# Reading a nanobody's interface with a PRC-barrel protein

A tyrosine projects from a strand of the target, an archaeal PRC-barrel domain-containing protein, offering a ring for packing and a hydroxyl for hydrogen bonding. Our binder is a 125-residue nanobody modelled over this site. All structures and binding outcomes here are computed predictions, not measurements.

Target sequence: MTTIESKALLTRNVVSDRGTVIGKLVDLSLETRSGKITMLVVKPSNEVDVRLFKTNDFGEIYIPFNAVKAIKDVIIVNETGLPRA

Starting nanobody: DVQLVESGGGLVQPGGSLRLSCAASGFTENIITLGWFRQAPGKEREFIGAIGLVSGKTYYAVSEKGRFTISRDNSKNTLYLQMNSLRPEDTAVYYCAAERVSNSGYGPSSNYAYWGQGTLVTVSS

Predicted structure:
Amino acid sequence: MTTIESKALLTRNVVSDRGTVIGKLVDLSLETRSGKITMLVVKPSNEVDVRLFKTNDFGEIYIPFNAVKAIKDVIIVNETGLPRA
Amino acid sequence: DVQLVESGGGLVQPGGSLRLSCAASGFTENIITLGWFRQAPGKEREFIGAIGLVSGKTYYAVSEKGRFTISRDNSKNTLYLQMNSLRPEDTAVYYCAAERVSNSGYGPSSNYAYWGQGTLVTVSS
Repeated sequence: MTTIESKALLTRNVVSDRGTVIGKLVDLSLETRSGKITMLVVKPSNEVDVRLFKTNDFGEIYIPFNAVKAIKDVIIVNETGLPRA
Repeated sequence: DVQLVESGGGLVQPGGSLRLSCAASGFTENIITLGWFRQAPGKEREFIGAIGLVSGKTYYAVSEKGRFTISRDNSKNTLYLQMNSLRPEDTAVYYCAAERVSNSGYGPSSNYAYWGQGTLVTVSS
């Protein structure tokens, strides 16, 4: 995936495979050699307890890309693949 | 393999401006942001701000009063810190740093794992 294609994902909603609105994609981490996405940075919705996630100092949550199930109009993540508190 | 090299420091008069540069290379890990920090003599290292590598989203310390601007040249993988209206209290060594995200743990986890050697800025009349 090129940098241009990954930028097109920014601002998409992130939802779980069980229907929870997790938040909105605000940034990505890439492996520079391959260009592959490795991490999602998500501005959490008010329905999400941020304490259950790894976050930055600005309250944005990190979701590993291996939790992503599908990328369509929204980004769907496996809820079972997310860390549990 | 991650290397960060700051440049552009020097002596500047109060009220002056200075632009620092950070050349970044060797990103082979989960690097999300590049940030600027400074450390004055006898004080703890202080966060100034950061920029997301993909999004270009900027983050500034709550204490930042708008005199400093972070920007990035995507084509050269170079981070900039534009400093205006400099004051003697801005005298410090300025560091560029890269935030690596660990796949373990919960809660706040910002982790600046890679650091440059720093560039000295002296603001003196």

Numbering runs sequentially along each chain, without an antibody scheme. Every replacement is made in the binder, on the best design so far, and judged against that design.

## 1. Position 109

Does replacing S with G at position 109 tighten the hold on the target? Seemingly yes; predicted binding improves, and G109 is carried forward.

In CDR3, serine packs against target K54 and hydrogen-bonds to target T55, whereas glycine only grazes them. Binder G107 also loses its backbone bonds to the target, while CDR1 gains contacts with target S29 and M39. A more flexible CDR3 may let the binder settle differently.

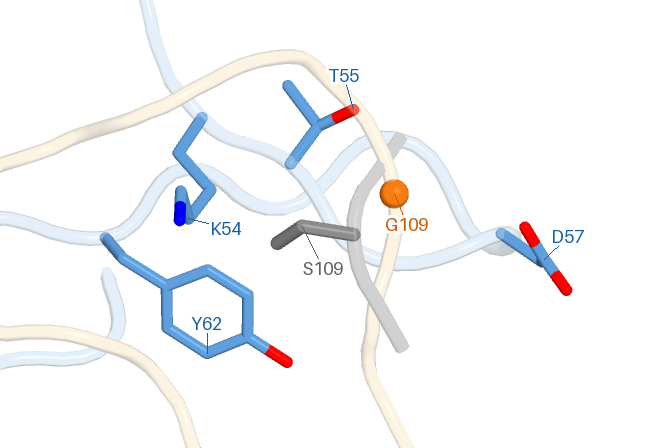
S to G at position 109 beside target K54, T55, D57 and Y62, with the old side chain gray, the new one orange and target residues blue. Dashes in these pictures mark polar contacts in a single prediction; some don't hold up in repeat predictions, and the text doesn't count them.

## 2. Positions 108 and 109

Do P to L at position 108 and G to A at position 109 compromise recognition? Yes, severely, in the prediction.

Both CDR3 residues previously brush the target's F53–T55 stretch, and the variant has no reliable pose. Proline and glycine may be shaping the loop, though their effects cannot be separated here.

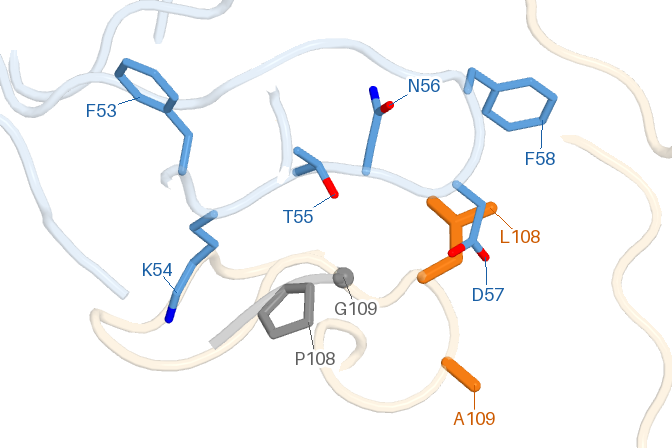
P to L at position 108 and G to A at position 109, laid onto the earlier pose beside target F53 through F58.

## 3. Positions 32 and 107

Do I to L at position 32 and G to P at position 107 help or hurt? They are predicted to help, and both are kept.

In CDR1, leucine retains packing against target V41 and Y62 and exchanges target S29 and M39 for D27. In CDR3, proline rests against target K54 and P83, where glycine offered little contact. The pose shifts, giving up backbone bonds to target S29 and the salt bridge from binder K57 to target E60. The new packing may outweigh these losses, but neither replacement earns the credit alone.

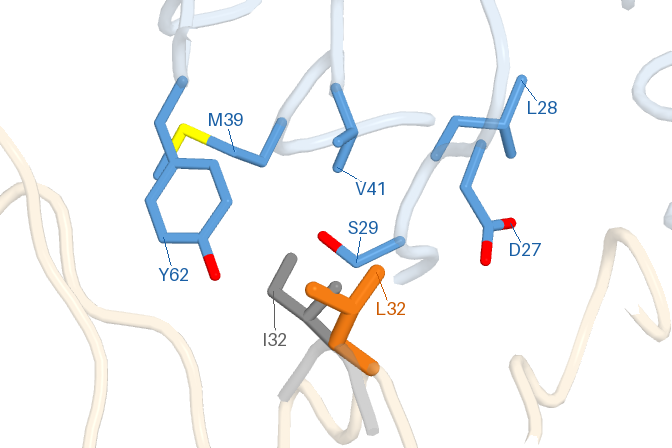
I to L at position 32 among target D27, S29, M39, V41 and Y62.

## 4. Positions 106 and 107

What do Y to S at position 106 and P to G at position 107 do to the complex? They weaken it in the model.

The tyrosine hydrogen-bonds to the backbone of target L82 and R84, and both original residues lean on target P83. Their small substitutes merely skim target K54, suggesting that CDR3 can no longer reach the target's terminal loop.

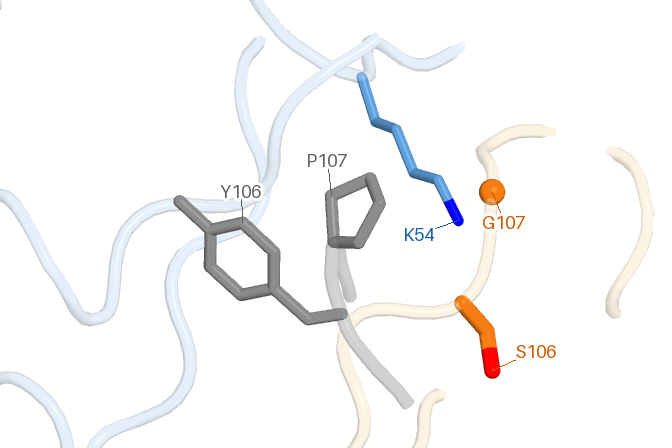
Y to S at position 106 and P to G at position 107 near target K54, with the old binder laid onto the new pose.

## 5. Position 28

Does T to V at position 28 make a tighter or looser binder? Looser, by prediction.

This CDR1 threonine hardly meets target T32, while valine forms a backbone hydrogen bond to it. The contacts do not explain the decline.

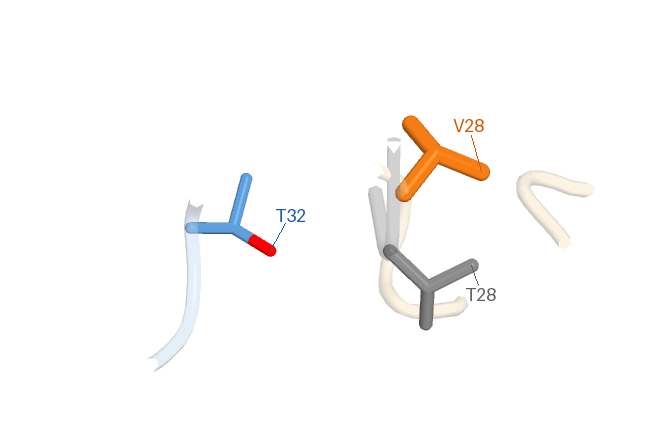
T to V at position 28 beside target T32.

## 6. Positions 103 and 107

Can we order N to P at position 103 with P to G at position 107 without losing binding? No, binding is expected to drop.

Either residue at 103 lightly touches target M39 and P64. Glycine at 107 gives up proline's packing against target K54 and P83, a plausible cause, although the new proline could also strain CDR3.

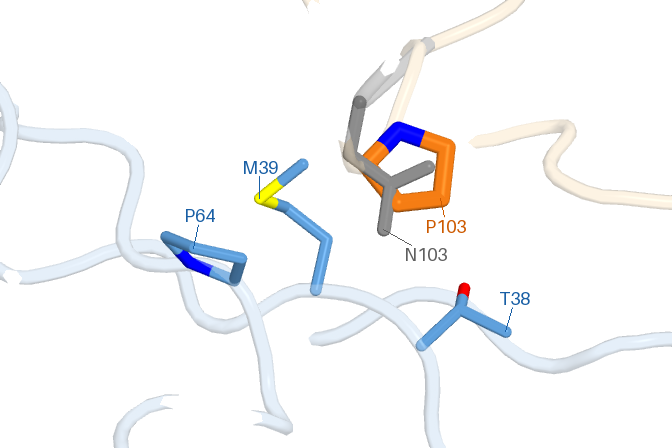
N to P at position 103 near target T38, M39 and P64.

## 7. Positions 28 and 106

Do T to N at position 28 and Y to R at position 106 give a firmer grip? Seemingly not; the modelled grip loosens greatly.

Asparagine turns a faint contact with target T32 into a backbone hydrogen bond. Arginine finds no lasting partner, abandoning tyrosine's hold on target L82, P83 and R84. A flexible, charged chain may substitute poorly for the ring, though either replacement could contribute.

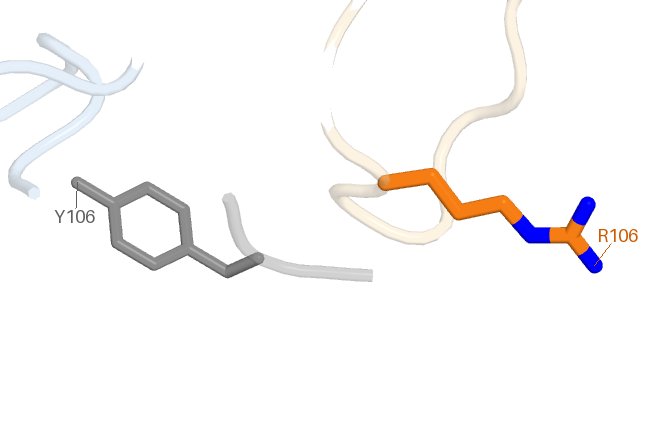
Y to R at position 106, with the old binder laid onto the new pose.

## 8. Position 52

Does G to K at position 52 compromise recognition? Yes, predicted recognition suffers badly.

This CDR2 glycine just reaches target D27. Lysine might seem a natural partner for that acid, yet no dependable pose emerges. There is probably too little room for a long side chain.

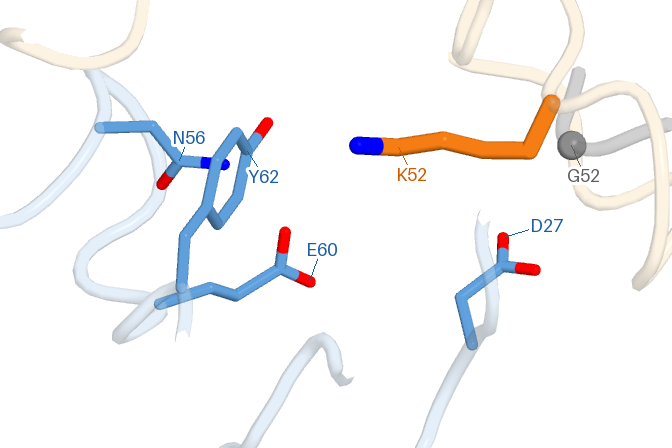
G to K at position 52 with target D27, N56, E60 and Y62.

## 9. Position 99

Is E to I at position 99 helpful, harmful or neutral? Very harmful to computed binding.

The CDR3 glutamate hydrogen-bonds to target Y62, the tyrosine on the strand. Isoleucine's side chain cannot do so, which may be why the variant cannot be placed with confidence.

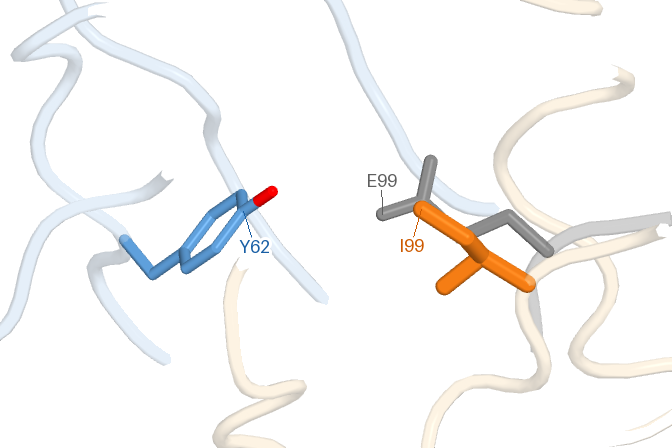
E to I at position 99 beside target Y62.

## 10. Position 108

What does P to V at position 108 do to the strength of the complex? It lowers the predicted strength sharply.

In the best design so far, this proline nestles against target M39, Y62 and P64. Valine is similarly small and nonpolar but keeps no stable contact, so proline's ring shape or backbone restraint appears to matter.

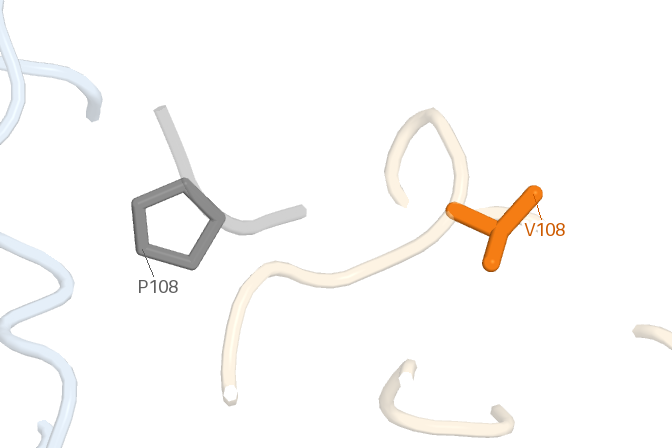
P to V at position 108, with the old binder laid onto the new pose.

## 11. Positions 57 and 101

With K to R at position 57 and V to I at position 101, is binding tighter or looser? Much looser in the model.

In CDR2, arginine turns glancing contacts into packing against target V26 and a salt bridge with target E60. In CDR3, isoleucine keeps target M39 and adds Y62. However, binder Y59 loses its hydrogen bond and packing with target E60. Arginine may be displacing a more useful partner, though its effect is not isolated.

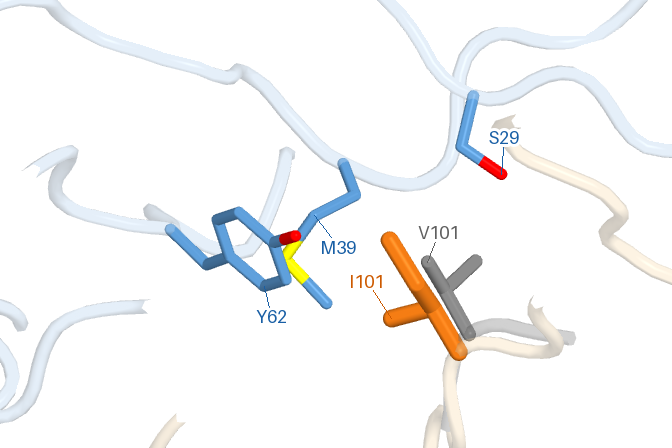
V to I at position 101 near target S29, M39 and Y62.

## 12. Position 30

Can we safely order N to Q at position 30? No, a large loss of binding is predicted.

The longer CDR1 amide keeps asparagine's packing against target T38 and also reaches target E31. These contacts leave the loss unexplained.

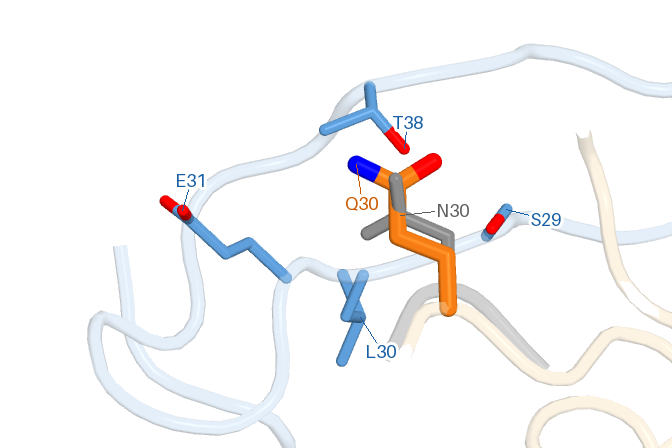
N to Q at position 30 near target S29, L30, E31 and T38.

## 13. Positions 59 and 108

Does the binder hold on more tightly with Y to W at position 59 and P to W at position 108? Apparently not; its predicted hold is far weaker.

Beforehand, binder Y59 in CDR2 lies against target F58 and hydrogen-bonds to target E60, while binder P108 meets target M39, Y62 and P64. The variant has no convincing pose, and either tryptophan may be too bulky.

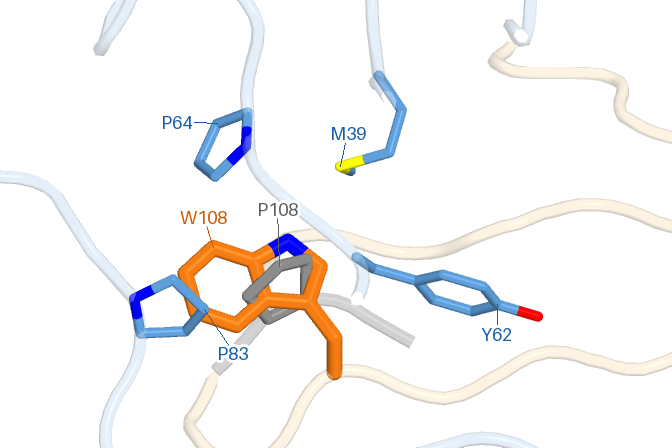
P to W at position 108 with target M39, Y62, P64 and P83.

## 14. Position 106

Does Y to S at position 106, alone, compromise recognition? Yes, computed binding falls.

Serine loses the packing against target P83 and the hydrogen bonds to the backbone of target L82 and R84. With binder P107 still present, this design shows that the tyrosine counts in its own right, probably through its reach and ring.

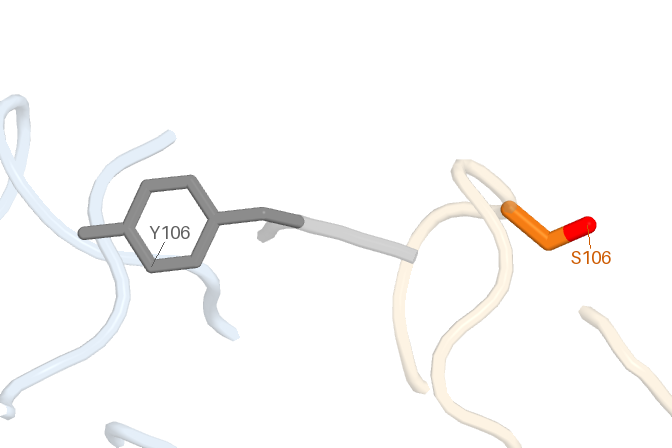
Y to S at position 106, with the old binder laid onto the new pose.

## 15. Position 55

Does S to H at position 55 help or hurt? It hurts predicted binding greatly.

This CDR2 serine hydrogen-bonds to target D27 through both backbone and side chain. Histidine lies against target V26 and D27 without those bonds, in a different pose. A small hydroxyl seems to fit the acid better.

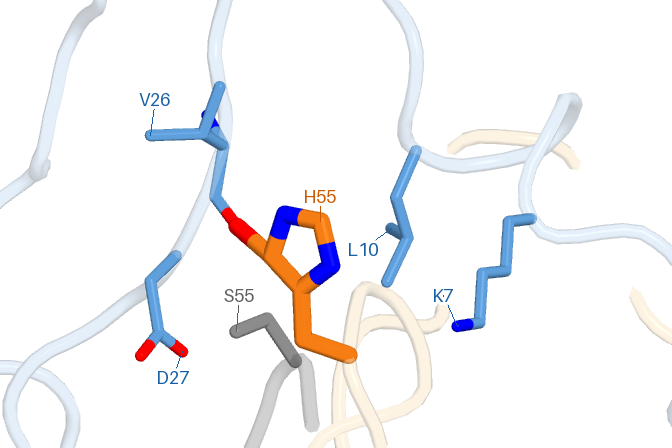
S to H at position 55 near target K7, L10, V26 and D27.

## 16. Position 108

What does P to I at position 108 do to the complex? It weakens the modelled complex.

Of proline's target partners, M39, Y62 and P64, isoleucine retains only a faint touch on Y62. As with valine, a nonpolar side chain alone appears insufficient.

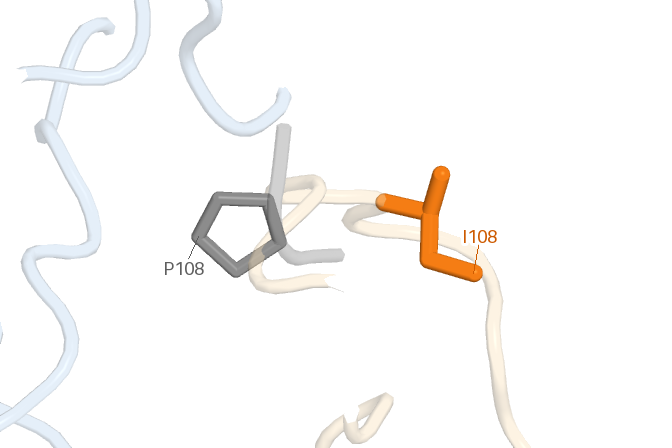
P to I at position 108, with the old binder laid onto the new pose.

## 17. Position 29

Is the binder tighter or looser with E to R at position 29? Looser, as computed.

The CDR1 glutamate only brushes target L30 and T32, whereas arginine packs against target E31 and forms a salt bridge with it. The charges are complementary, so the contacts offer no clear reason for the decline.

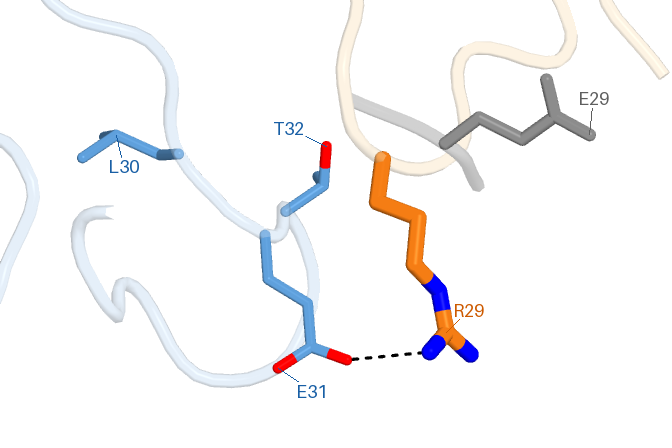
E to R at position 29 beside target L30, E31 and T32.

## 18. Position 109

Can we order G to S at position 109 without worrying about binding? Yes, binding is predicted to improve, and S109 is kept.

Glycine grazes target Y62 and serine has no persistent target contact, so direct contacts do not explain the gain. This reverses design 1. Since L32 and P107 have arrived in between, the preference at 109 seems to depend on the surrounding sequence and pose.

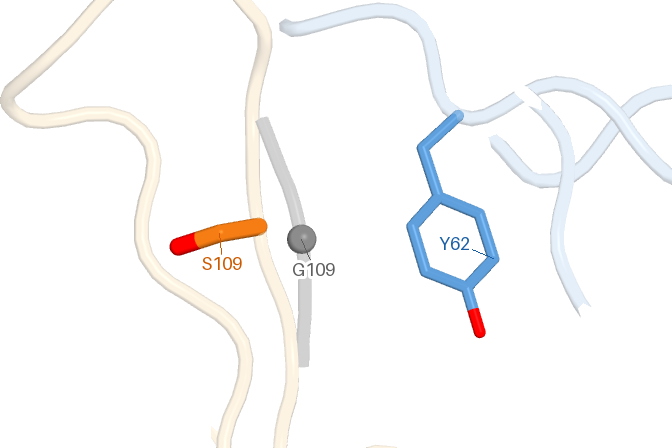
G to S at position 109 near target Y62.

## What this target wants

The best design overall is design 18: DVQLVESGGGLVQPGGSLRLSCAASGFTENILTLGWFRQAPGKEREFIGAIGLVSGKTYYAVSEKGRFTISRDNSKNTLYLQMNSLRPEDTAVYYCAAERVSNSGYPPSSNYAYWGQGTLVTVSS

It differs from the start only by I to L at position 32 and G to P at position 107. Its predicted binding is far better, and its interface is modelled with confidence.

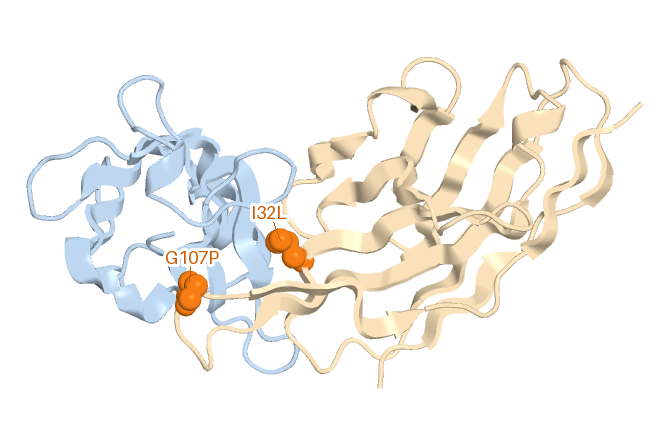
The final complex, with the target pale blue, the binder pale orange and side chains that differ from the start as orange spheres.

The predictions favor a CDR3 that meets target Y62 with both a hydrogen bond, from binder E99, and compact packing, from binder P108, which also covers target M39 and P64. They favor tyrosine at 106 to reach the target's terminal loop, and binder L32 and P107 as a pair. Alongside that pair, serine is preferred to glycine at 109.

In CDR2, they favor glycine at 52 and a small hydrogen-bonding serine at 55 facing target D27. Binder Y59 against target F58 and E60 also looks worth preserving, although it is never replaced alone. In CDR1, binder T28, E29 and N30 outperform the alternatives tried.

The predictions argue against bulk at 52 or 55, branched substitutes for proline at 108, and removing the hydrogen-bonding side chains at 99 or 106. They also discourage judging a replacement by an added contact or salt bridge, since several designs gain one and still fare worse.